# Recognizing an exposed β-strand with a nanobody

An exposed β-strand poses a mixed chemical problem: its backbone offers hydrogen bonds in fixed directions, while its side chains present an uneven surface of greasy, polar and charged groups. Here the strand belonged to a pyrrolo-quinoline quinone repeat domain-containing protein from Chloroflexota, and the binder was a 126-residue nanobody. All structures and outcomes below were predicted by modelling, and none was checked by experiment.

Target sequence: MSGSVYIGSEDFTLRAFDSATGTPLWSYLTGGQVLGGPTATSSAVYFGSNDNNVYALDASTGANLWTVDRQRKWDTFGPENKRDYCR

Starting nanobody: EVQLVESGGGLVQPGGSLRLSCAASGRTFSIKVMAWFRQAPGQEREFVAGILWRVGETLYADSVRGRFTNSRDNSKNTLYLQMNSLRAEDTAVYYCAAGSRNYVSYNSLPSEFDYWGQGTLVTVSS

Predicted complex (target, then binder):
């Protein structure tokens, strides 16, 4: 709770602000609107975007830690389609 | 390939103002973030101000917030830095940087940017 506030926006961003001063700390641009409330720990912020991804960002810098597609069909069928698996 | 060219540096008295420009050319569609850094002699490059190009959002280092204004002209692929209330400690070579990452922070690092200009010298001296 202390430290940062995170706000998603219809302009496709998730923004972080200092909770004591309101000073902008970082902003991350996704491929779609960010409408839901994020979940944060001391080290990371997790949120969904209308670009069909779930994001984890470093809480202090906004750098991407990981991104996963909510609809990864190929993870459930195994390796029959290696092109999707290999990149 | 992106090329960045800074201009607008010069000598100015304390309390004065300058406006820097950074024109981007080449494959500019890959640019998602642009920033100003500065480097005083014997120091590492430090972040000054950065902008998420698509949305126009700007973040500033603490040392310049309230005195410097970042802005952009999207039609010219040009980033501007309006520097007001200049102080002796603002003396540095100012560099324009650009990258493809989707974020900007008030304390971004030089390693986060892919393209750099040649720099323009700003000297604040009485």
């Amino acid at each position: 709770m202390s430290g940062s506030v995170y706000i998603g926006s219809e302009d496709f961003t998730l923004r972080a602000f200092d909770s004591a001063t309101g000073t902008p700390l970082w902003s991350y641009l996704t491929g779609g609107q960010v409408l839901g409330g994020p979940t944060a720990t001391s080290s990371a912020v997790y949120f969904g975007s209308n670009d069909n991804n779930v994001y984890a960002l470093d809480a202090s810098t906004g750098a991407n830690l990981w991104t996963v597609d909510r609809q990864r069909k190929w993870d459930t069928f195994g390796p029959e389609n290696k092109r999707d698996y290999c990149r | 390939e992106v090329q960045l060219v800074e201009s607008g540096g010069g000598l100015v008295q304390p309390g004065g103002s300058l406006r820097l420009s950074c024109a981007a050319s080449g494959r500019t569609f890959s640019i998602k973030v642009m920033a100003w850094f500065r480097q005083a002699p014997g120091q590492e490059r430090e972040f000054v101000a950065g902008i998420l190009w698509r949305v126009g959002e700007t973040l500033y280092a603490d040392s310049v917030r309230g005195r410097f204004t970042n802005s952009r002209d999207n039609s010219k692929n040009t980033l501007y830095l309006q520097m007001n209330s200049l102080r002796a400690e603002d003396t540095a070579v100012y560099y324009c940087a650009a990258g493809s990452r989707n974020y900007v922070s008030y304390n971004s690092l030089p390693s986060e940017f892919d393209y750099w200009g040649q720099g323009t010298l700003v000297t604040v001296s009485s």

Numbering runs sequentially along each chain, without an antibody scheme. The nanobody's CDR3 loop (contact positions 102 to 106) lay along target Leu25 to Leu29, while CDR2 (52 to 59) reached across to target Phe12, Thr13 and Arg15. Every replacement was made in the binder, and each variant was built from and compared with the working design, the best so far.

## The strand and its flanks

The first variant put serine in place of Tyr103, which rested against target Tyr28, Gly62 and Ala63, and glycine in place of Ser105, which hydrogen-bonded to the target's Leu25 backbone. It scored far below the starting design. No reliable binding mode emerged, perhaps because a broad ring was lost just as the loop became more flexible.

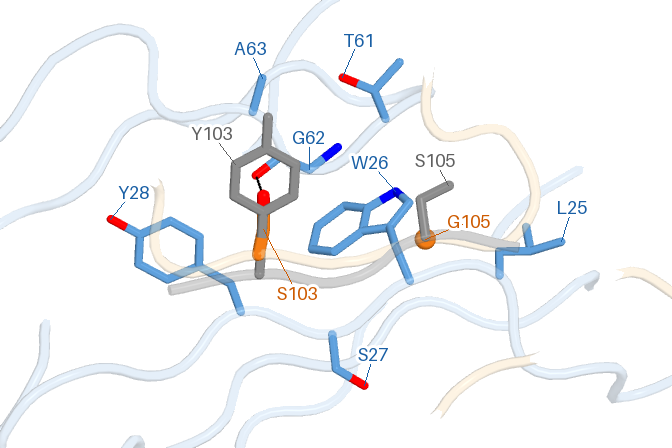
Serine at 103 and glycine at 105 near target Leu25, Tyr28, Gly62 and Ala63, with old side chains gray, new ones orange and target residues blue. Throughout, dashed lines are the polar contacts of just the one model drawn; the text follows the consensus of the predictions, so the two can differ.

Valine in place of Leu59, which covered target Pro24, Leu25 and Trp26, came with isoleucine in place of Asn102, which touched target Tyr28 and Leu29 and paired with the latter's backbone. Predicted binding was much weaker, and the complex could not be placed with confidence. Valine may have lacked reach, or branched isoleucine may have crowded the pairing.

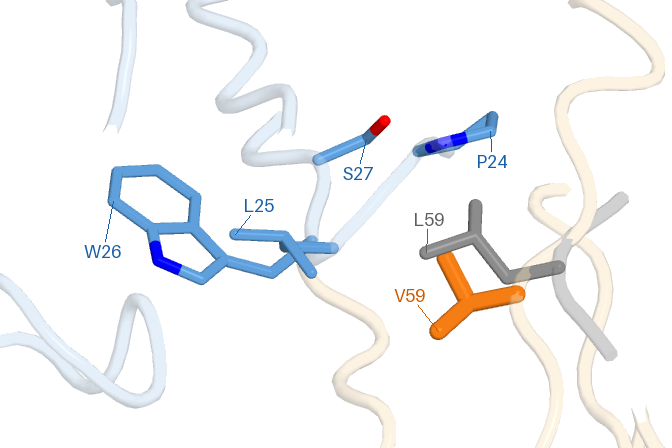
Valine at 59 beside target Pro24, Leu25, Trp26 and Ser27.

## Around target Arg15, Ser27 and Tyr28

Glu57 formed a salt bridge with target Arg15 and a hydrogen bond to target Ser27. Threonine in its place, with valine in place of Tyr103 on the Tyr28 patch, was predicted to be harmful. Thr57 offered only a neutral hydrogen bond to Arg15, and Val103 no longer reached target Ala63. Binder Leu52 gained target Leu29, but binder Val55 left target Thr13. Lost charge pairing and thinner coverage were both plausible causes.

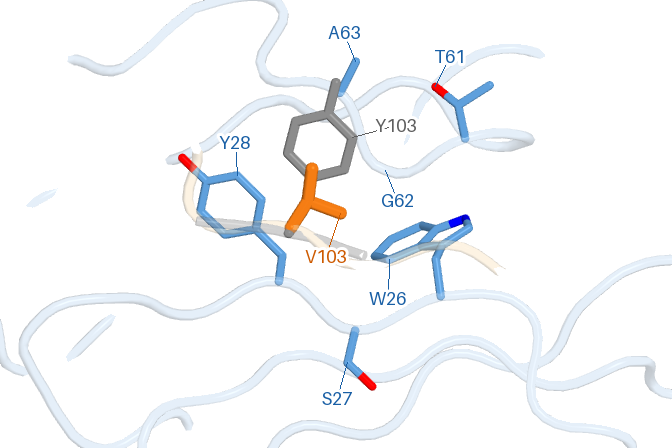
Valine at 103 facing target Tyr28, Gly62 and Ala63.

Threonine again stood in place of Glu57, Arg15's partner, now with threonine in place of Val55, which leaned on target Thr13. The variant underperformed badly in silico and had no dependable docking geometry. Making a nonpolar contact polar may have compounded the removal of the acid.

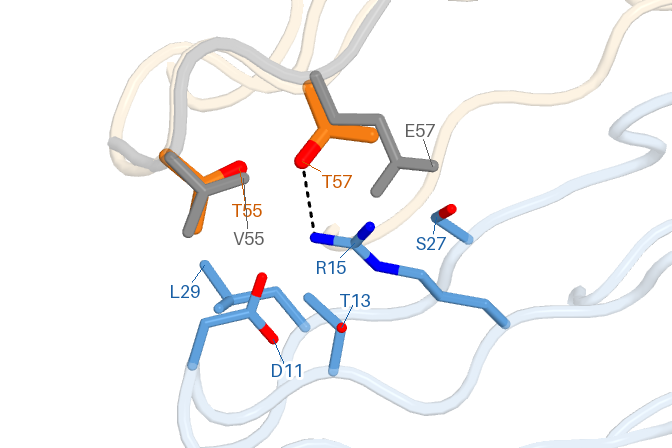
Threonines at 55 and 57 near target Thr13, Arg15 and Ser27.

Next came threonine in place of Leu52, which lay over target Ser27, and phenylalanine in place of Arg54, which lay against target Phe12 and Leu29. Predicted binding fell sharply. With the arrangement of the chains uncertain, contacts could not show which replacement was responsible.

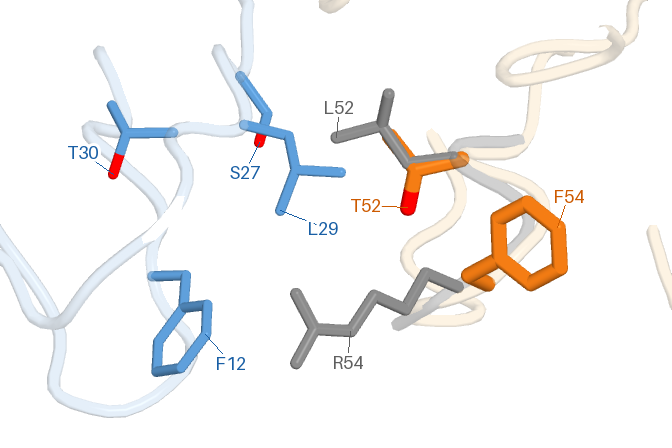
Threonine at 52 and phenylalanine at 54 near target Phe12, Ser27 and Leu29.

Lysine in place of Leu52, over target Ser27, was combined with arginine in place of Tyr103, beside target Tyr28. The pair was predicted to be very harmful and left the orientation unresolved. Both positions probably sat too close to uncharged surface to keep a cation well hydrated.

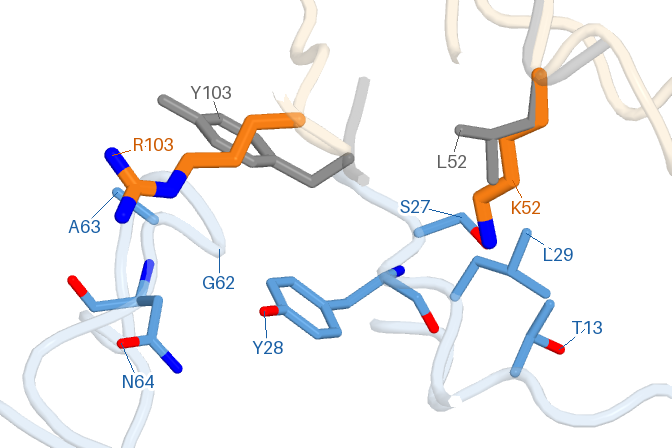
Lysine at 52 and arginine at 103, laid onto the earlier design's pose near target Ser27, Tyr28 and Leu29.

Another variant carried lysine in place of the salt-bridging Glu57 and leucine in place of Val104, whose backbone paired with target Ser27. It scored far below the working design, without a trustworthy model of the complex. Repulsion between lysine and target Arg15 was the obvious suspect, although leucine's part was not isolated.

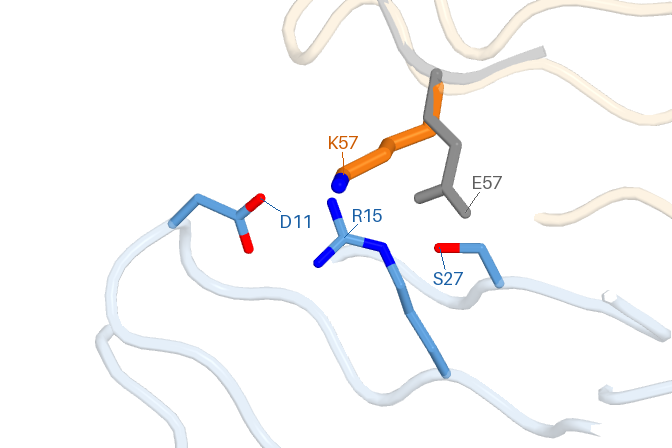
Lysine at 57, laid onto the earlier design's pose near target Asp11, Arg15 and Ser27.

Alanine in place of Tyr103 removed the ring from the target's Tyr28 patch, while tyrosine in place of Ser105 added one at the bond to target Leu25. Predicted binding was far weaker, and no convincing complex formed. A ring at 105 apparently could not substitute for one at 103, and may itself have been too bulky.

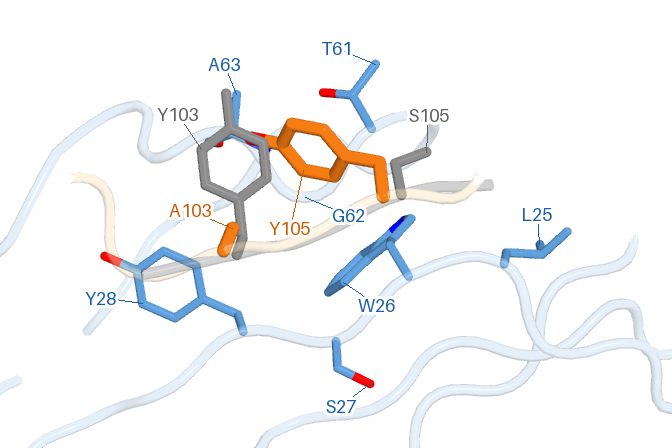
Alanine at 103 and tyrosine at 105 near target Leu25, Trp26, Tyr28 and Thr61.

Aspartate in place of Glu57 shortened the acid facing target Arg15 and Ser27. It was paired with glutamine in place of Tyr106, which met target Leu25 through both packing and a backbone hydrogen bond. This variant outperformed the start in silico and became the working design.

Asp57 kept the salt bridge and hydrogen bond and also nestled against Ser27, while Gln106 preserved both kinds of contact with Leu25. Binder Ser105 traded its hydrogen bond for contact with target Thr61, and binder Asn102 left target Tyr28. The shorter acid may have held its charge more snugly, but credit belonged to the pair.

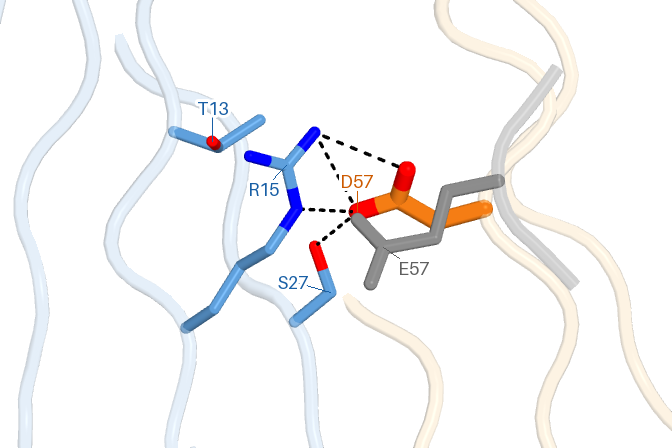
Aspartate at 57 with target Thr13, Arg15 and Ser27.

## The two ends of the strand

Alanine in place of Leu52, over target Ser27, accompanied lysine in place of Leu59, over target Pro24 to Trp26. The result scored well below the working design, by a wide margin. Ala52 touched target Leu29 instead of Ser27, while Lys59 kept leucine's contacts and hydrogen-bonded to Ser27. Binder Arg54 gained a bond to the target's Asp11 backbone, and binder Gln106 stopped packing against Leu25. The new polar bonds probably could not repay lost nonpolar bulk and a partly buried charge.

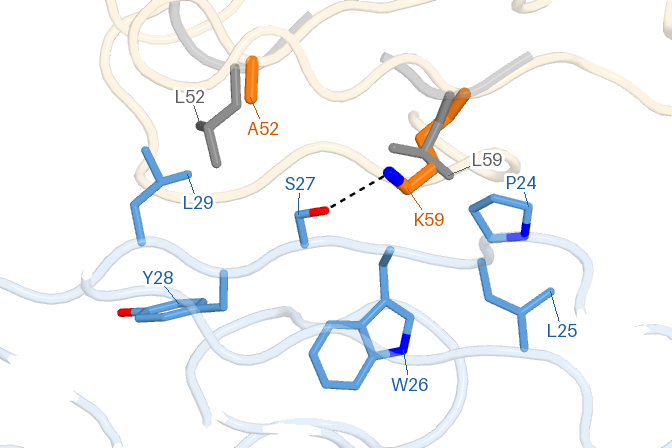
Alanine at 52 and lysine at 59 along target Pro24 to Leu29.

Arginine in place of Asn102, which touched and paired with target Leu29, was tried with phenylalanine in place of Tyr103, on target Tyr28, Gly62 and Ala63. Predicted binding was weaker. Phe103 retained the ring's contacts, whereas Arg102 kept the pairing but exchanged packing for further hydrogen bonding to Leu29's backbone. That made arginine the likelier liability.

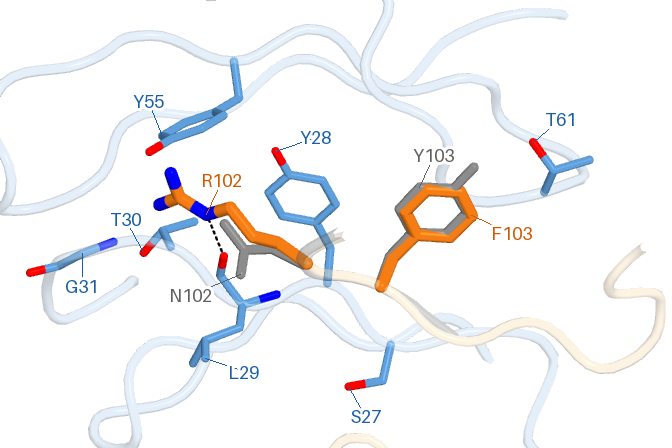
Arginine at 102 and phenylalanine at 103 near target Tyr28, Leu29 and Thr61.

Asparagine in place of Ser105, then touching target Thr61, came with arginine in place of Gln106, which packed against and paired with target Leu25. The combination was predicted to be helpful, and both replacements joined Asp57 in the working design.

Asn105 lay against target Trp26 and hydrogen-bonded to the Thr61 backbone. Arg106 still touched Leu25 but lost the backbone bond, and binder Asn102 shifted its packing from target Leu29 to Tyr28. Asparagine's longer polar reach plausibly linked strand and neighboring loop, though arginine's share could not be separated.

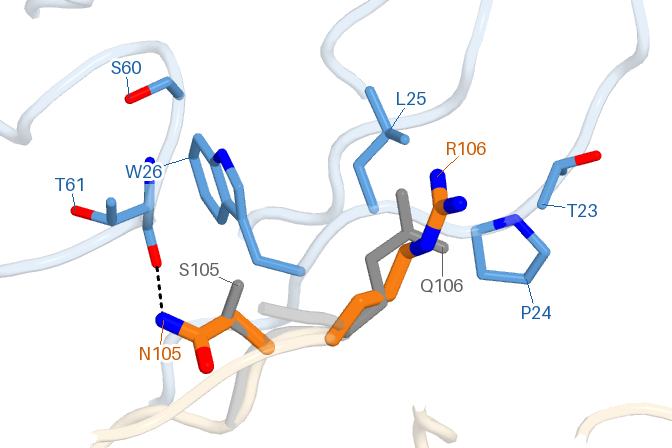
Asparagine at 105 and arginine at 106 near target Leu25, Trp26 and Thr61.

## The surface from target Pro24 to Leu29

Binder Leu52 now spanned target Ser27 and Leu29. Tryptophan in its place, with isoleucine in place of Val55 on target Thr13, underperformed greatly in silico. Trp52 added a hydrogen bond to Ser27 and contact with target Tyr28, while Ile55 moved to target Asp11. However, binder Asp57 lost Ser27 and binder Arg54 lost Leu29, suggesting that the added bulk displaced its neighbors.

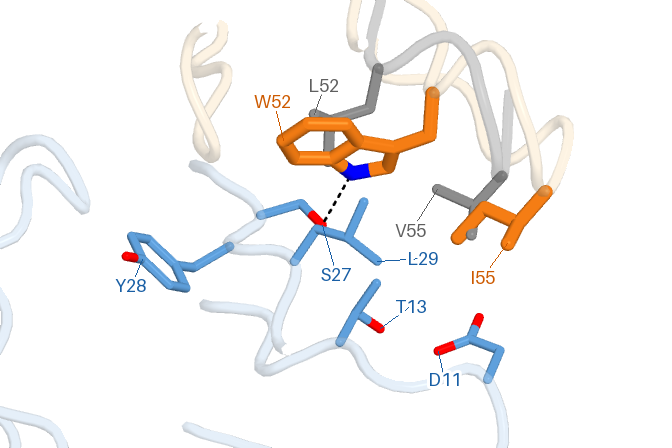
Tryptophan at 52 and isoleucine at 55 near target Asp11, Thr13, Ser27 and Leu29.

Leucine in place of Asn102, beside target Tyr28 and paired with Leu29, was combined with glycine in place of Asn105, the link to target Trp26 and Thr61. Predicted binding dropped steeply. Leu102 kept the pairing and moved its packing to Leu29, but Gly105 only grazed the strand. Losing that link probably mattered, and binder Arg106's restored backbone bond to target Leu25 did not compensate.

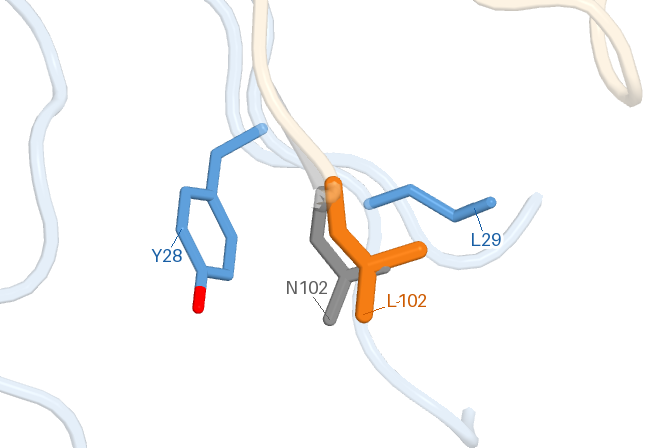
Leucine at 102 beside target Tyr28 and Leu29.

Serine in place of Leu52, across target Ser27 and Leu29, and tyrosine in place of Arg106, against target Leu25, together scored far below the working design. Tyr106 kept the packing and recovered the backbone bond, but Ser52 made no lasting contact. An unfilled space at 52 was the likely cost.

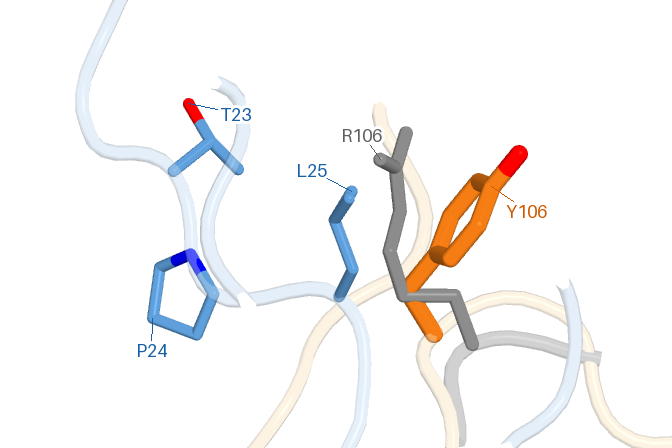
Tyrosine at 106 beside target Thr23, Pro24 and Leu25.

Tyrosine in place of Arg106, on target Leu25, was also paired with isoleucine in place of Val104, the backbone partner of target Ser27. This was predicted to be harmful. Ile104 kept its bond, and Tyr106 both touched and paired with Leu25, so the contacts did not explain the decline.

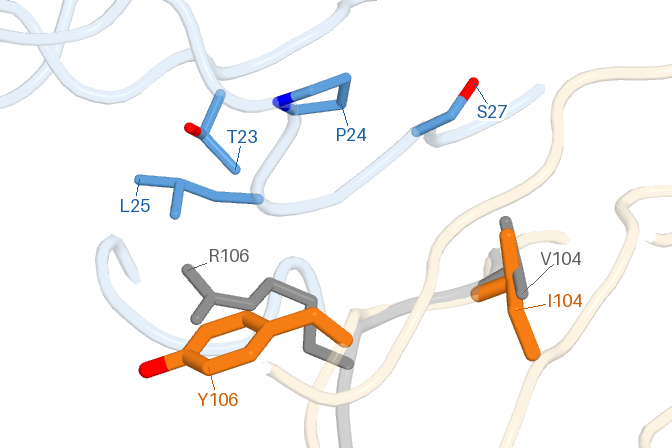
Isoleucine at 104 and tyrosine at 106 near target Leu25 and Ser27.

The same tyrosine in place of Arg106, at target Leu25, accompanied phenylalanine in place of Leu59, over target Pro24 to Trp26. Predicted binding was much weaker. Phe59 extended to target Ser27, while Tyr106 scarcely reached Leu25. The rigid ring at 59 may have crowded this end of the interface.

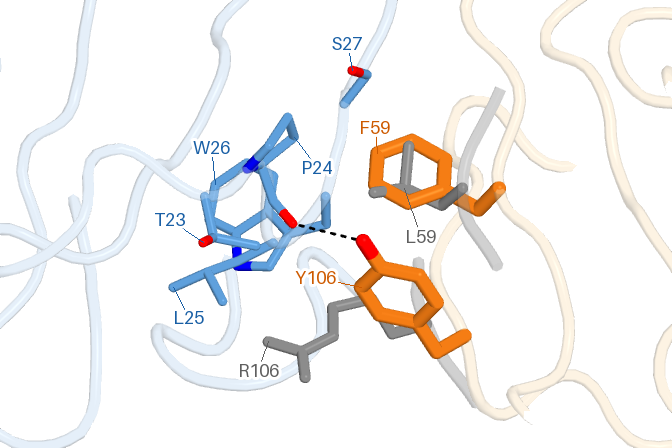
Phenylalanine at 59 and tyrosine at 106 along target Thr23 to Ser27.

Methionine in place of Leu59, on target Pro24 to Trp26, came with phenylalanine in place of Tyr103, on target Tyr28, Gly62 and Ala63. The pair was predicted to be harmless, scoring about level with the working design, and was not carried forward. Both kept their predecessors' contacts, suggesting that a flexible nonpolar chain sufficed at 59 and that the hydroxyl at 103 was dispensable.

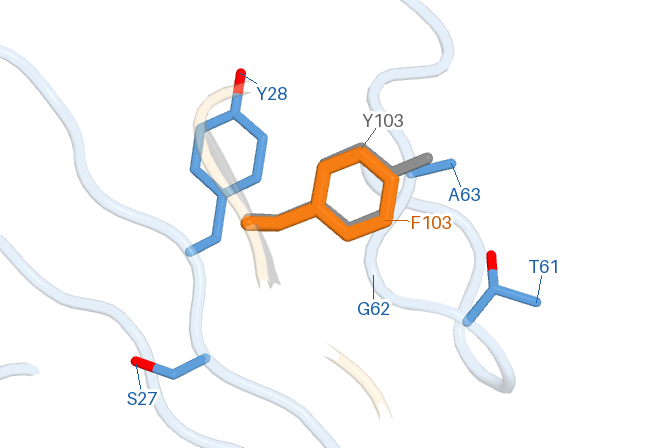
Phenylalanine at 103 facing target Tyr28, Gly62 and Ala63.

## The assembled interface

The best design carried Asp57, Asn105 and Arg106. It scored far above the start, with a confidently modelled interface that also included framework Arg65 against target Thr23.

Final nanobody: EVQLVESGGGLVQPGGSLRLSCAASGRTFSIKVMAWFRQAPGQEREFVAGILWRVGDTLYADSVRGRFTNSRDNSKNTLYLQMNSLRAEDTAVYYCAAGSRNYVNRNSLPSEFDYWGQGTLVTVSS

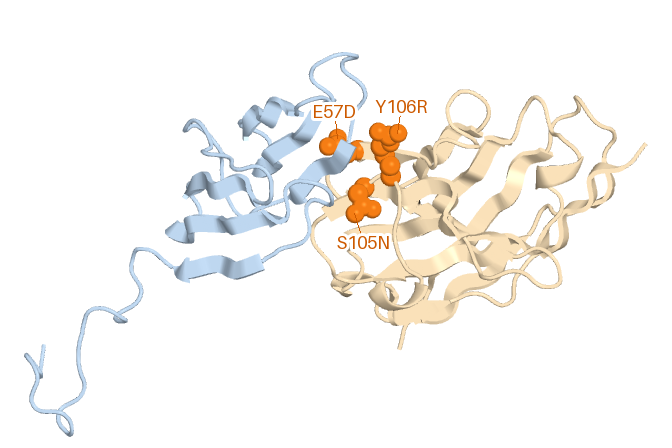
The final complex, with the target pale blue, the binder pale orange and side chains that differ from the start as orange spheres.

Because replacements always came in pairs, the preferences of single positions remained inferences. The predictions favored a CDR3 whose backbone paired with target Leu29 and Ser27 through Asn102 and Val104, with an aromatic ring at 103 covering target Tyr28, Gly62 and Ala63. They also favored asparagine at 105, joining target Trp26 to Thr61, together with arginine at 106 against Leu25.

In CDR2, the models preferred an acid at 57 facing target Arg15, aspartate in the best design. Medium-sized nonpolar side chains suited the strand: leucine at 52, and leucine or methionine at 59. Arg54 and Val55 remained against target Phe12 and Thr13. The features to avoid, judging by the predictions, were a neutral or positive residue at 57, a small or charged one at 52, 59 or 103, a ring at 52 or 59, and glycine at 105.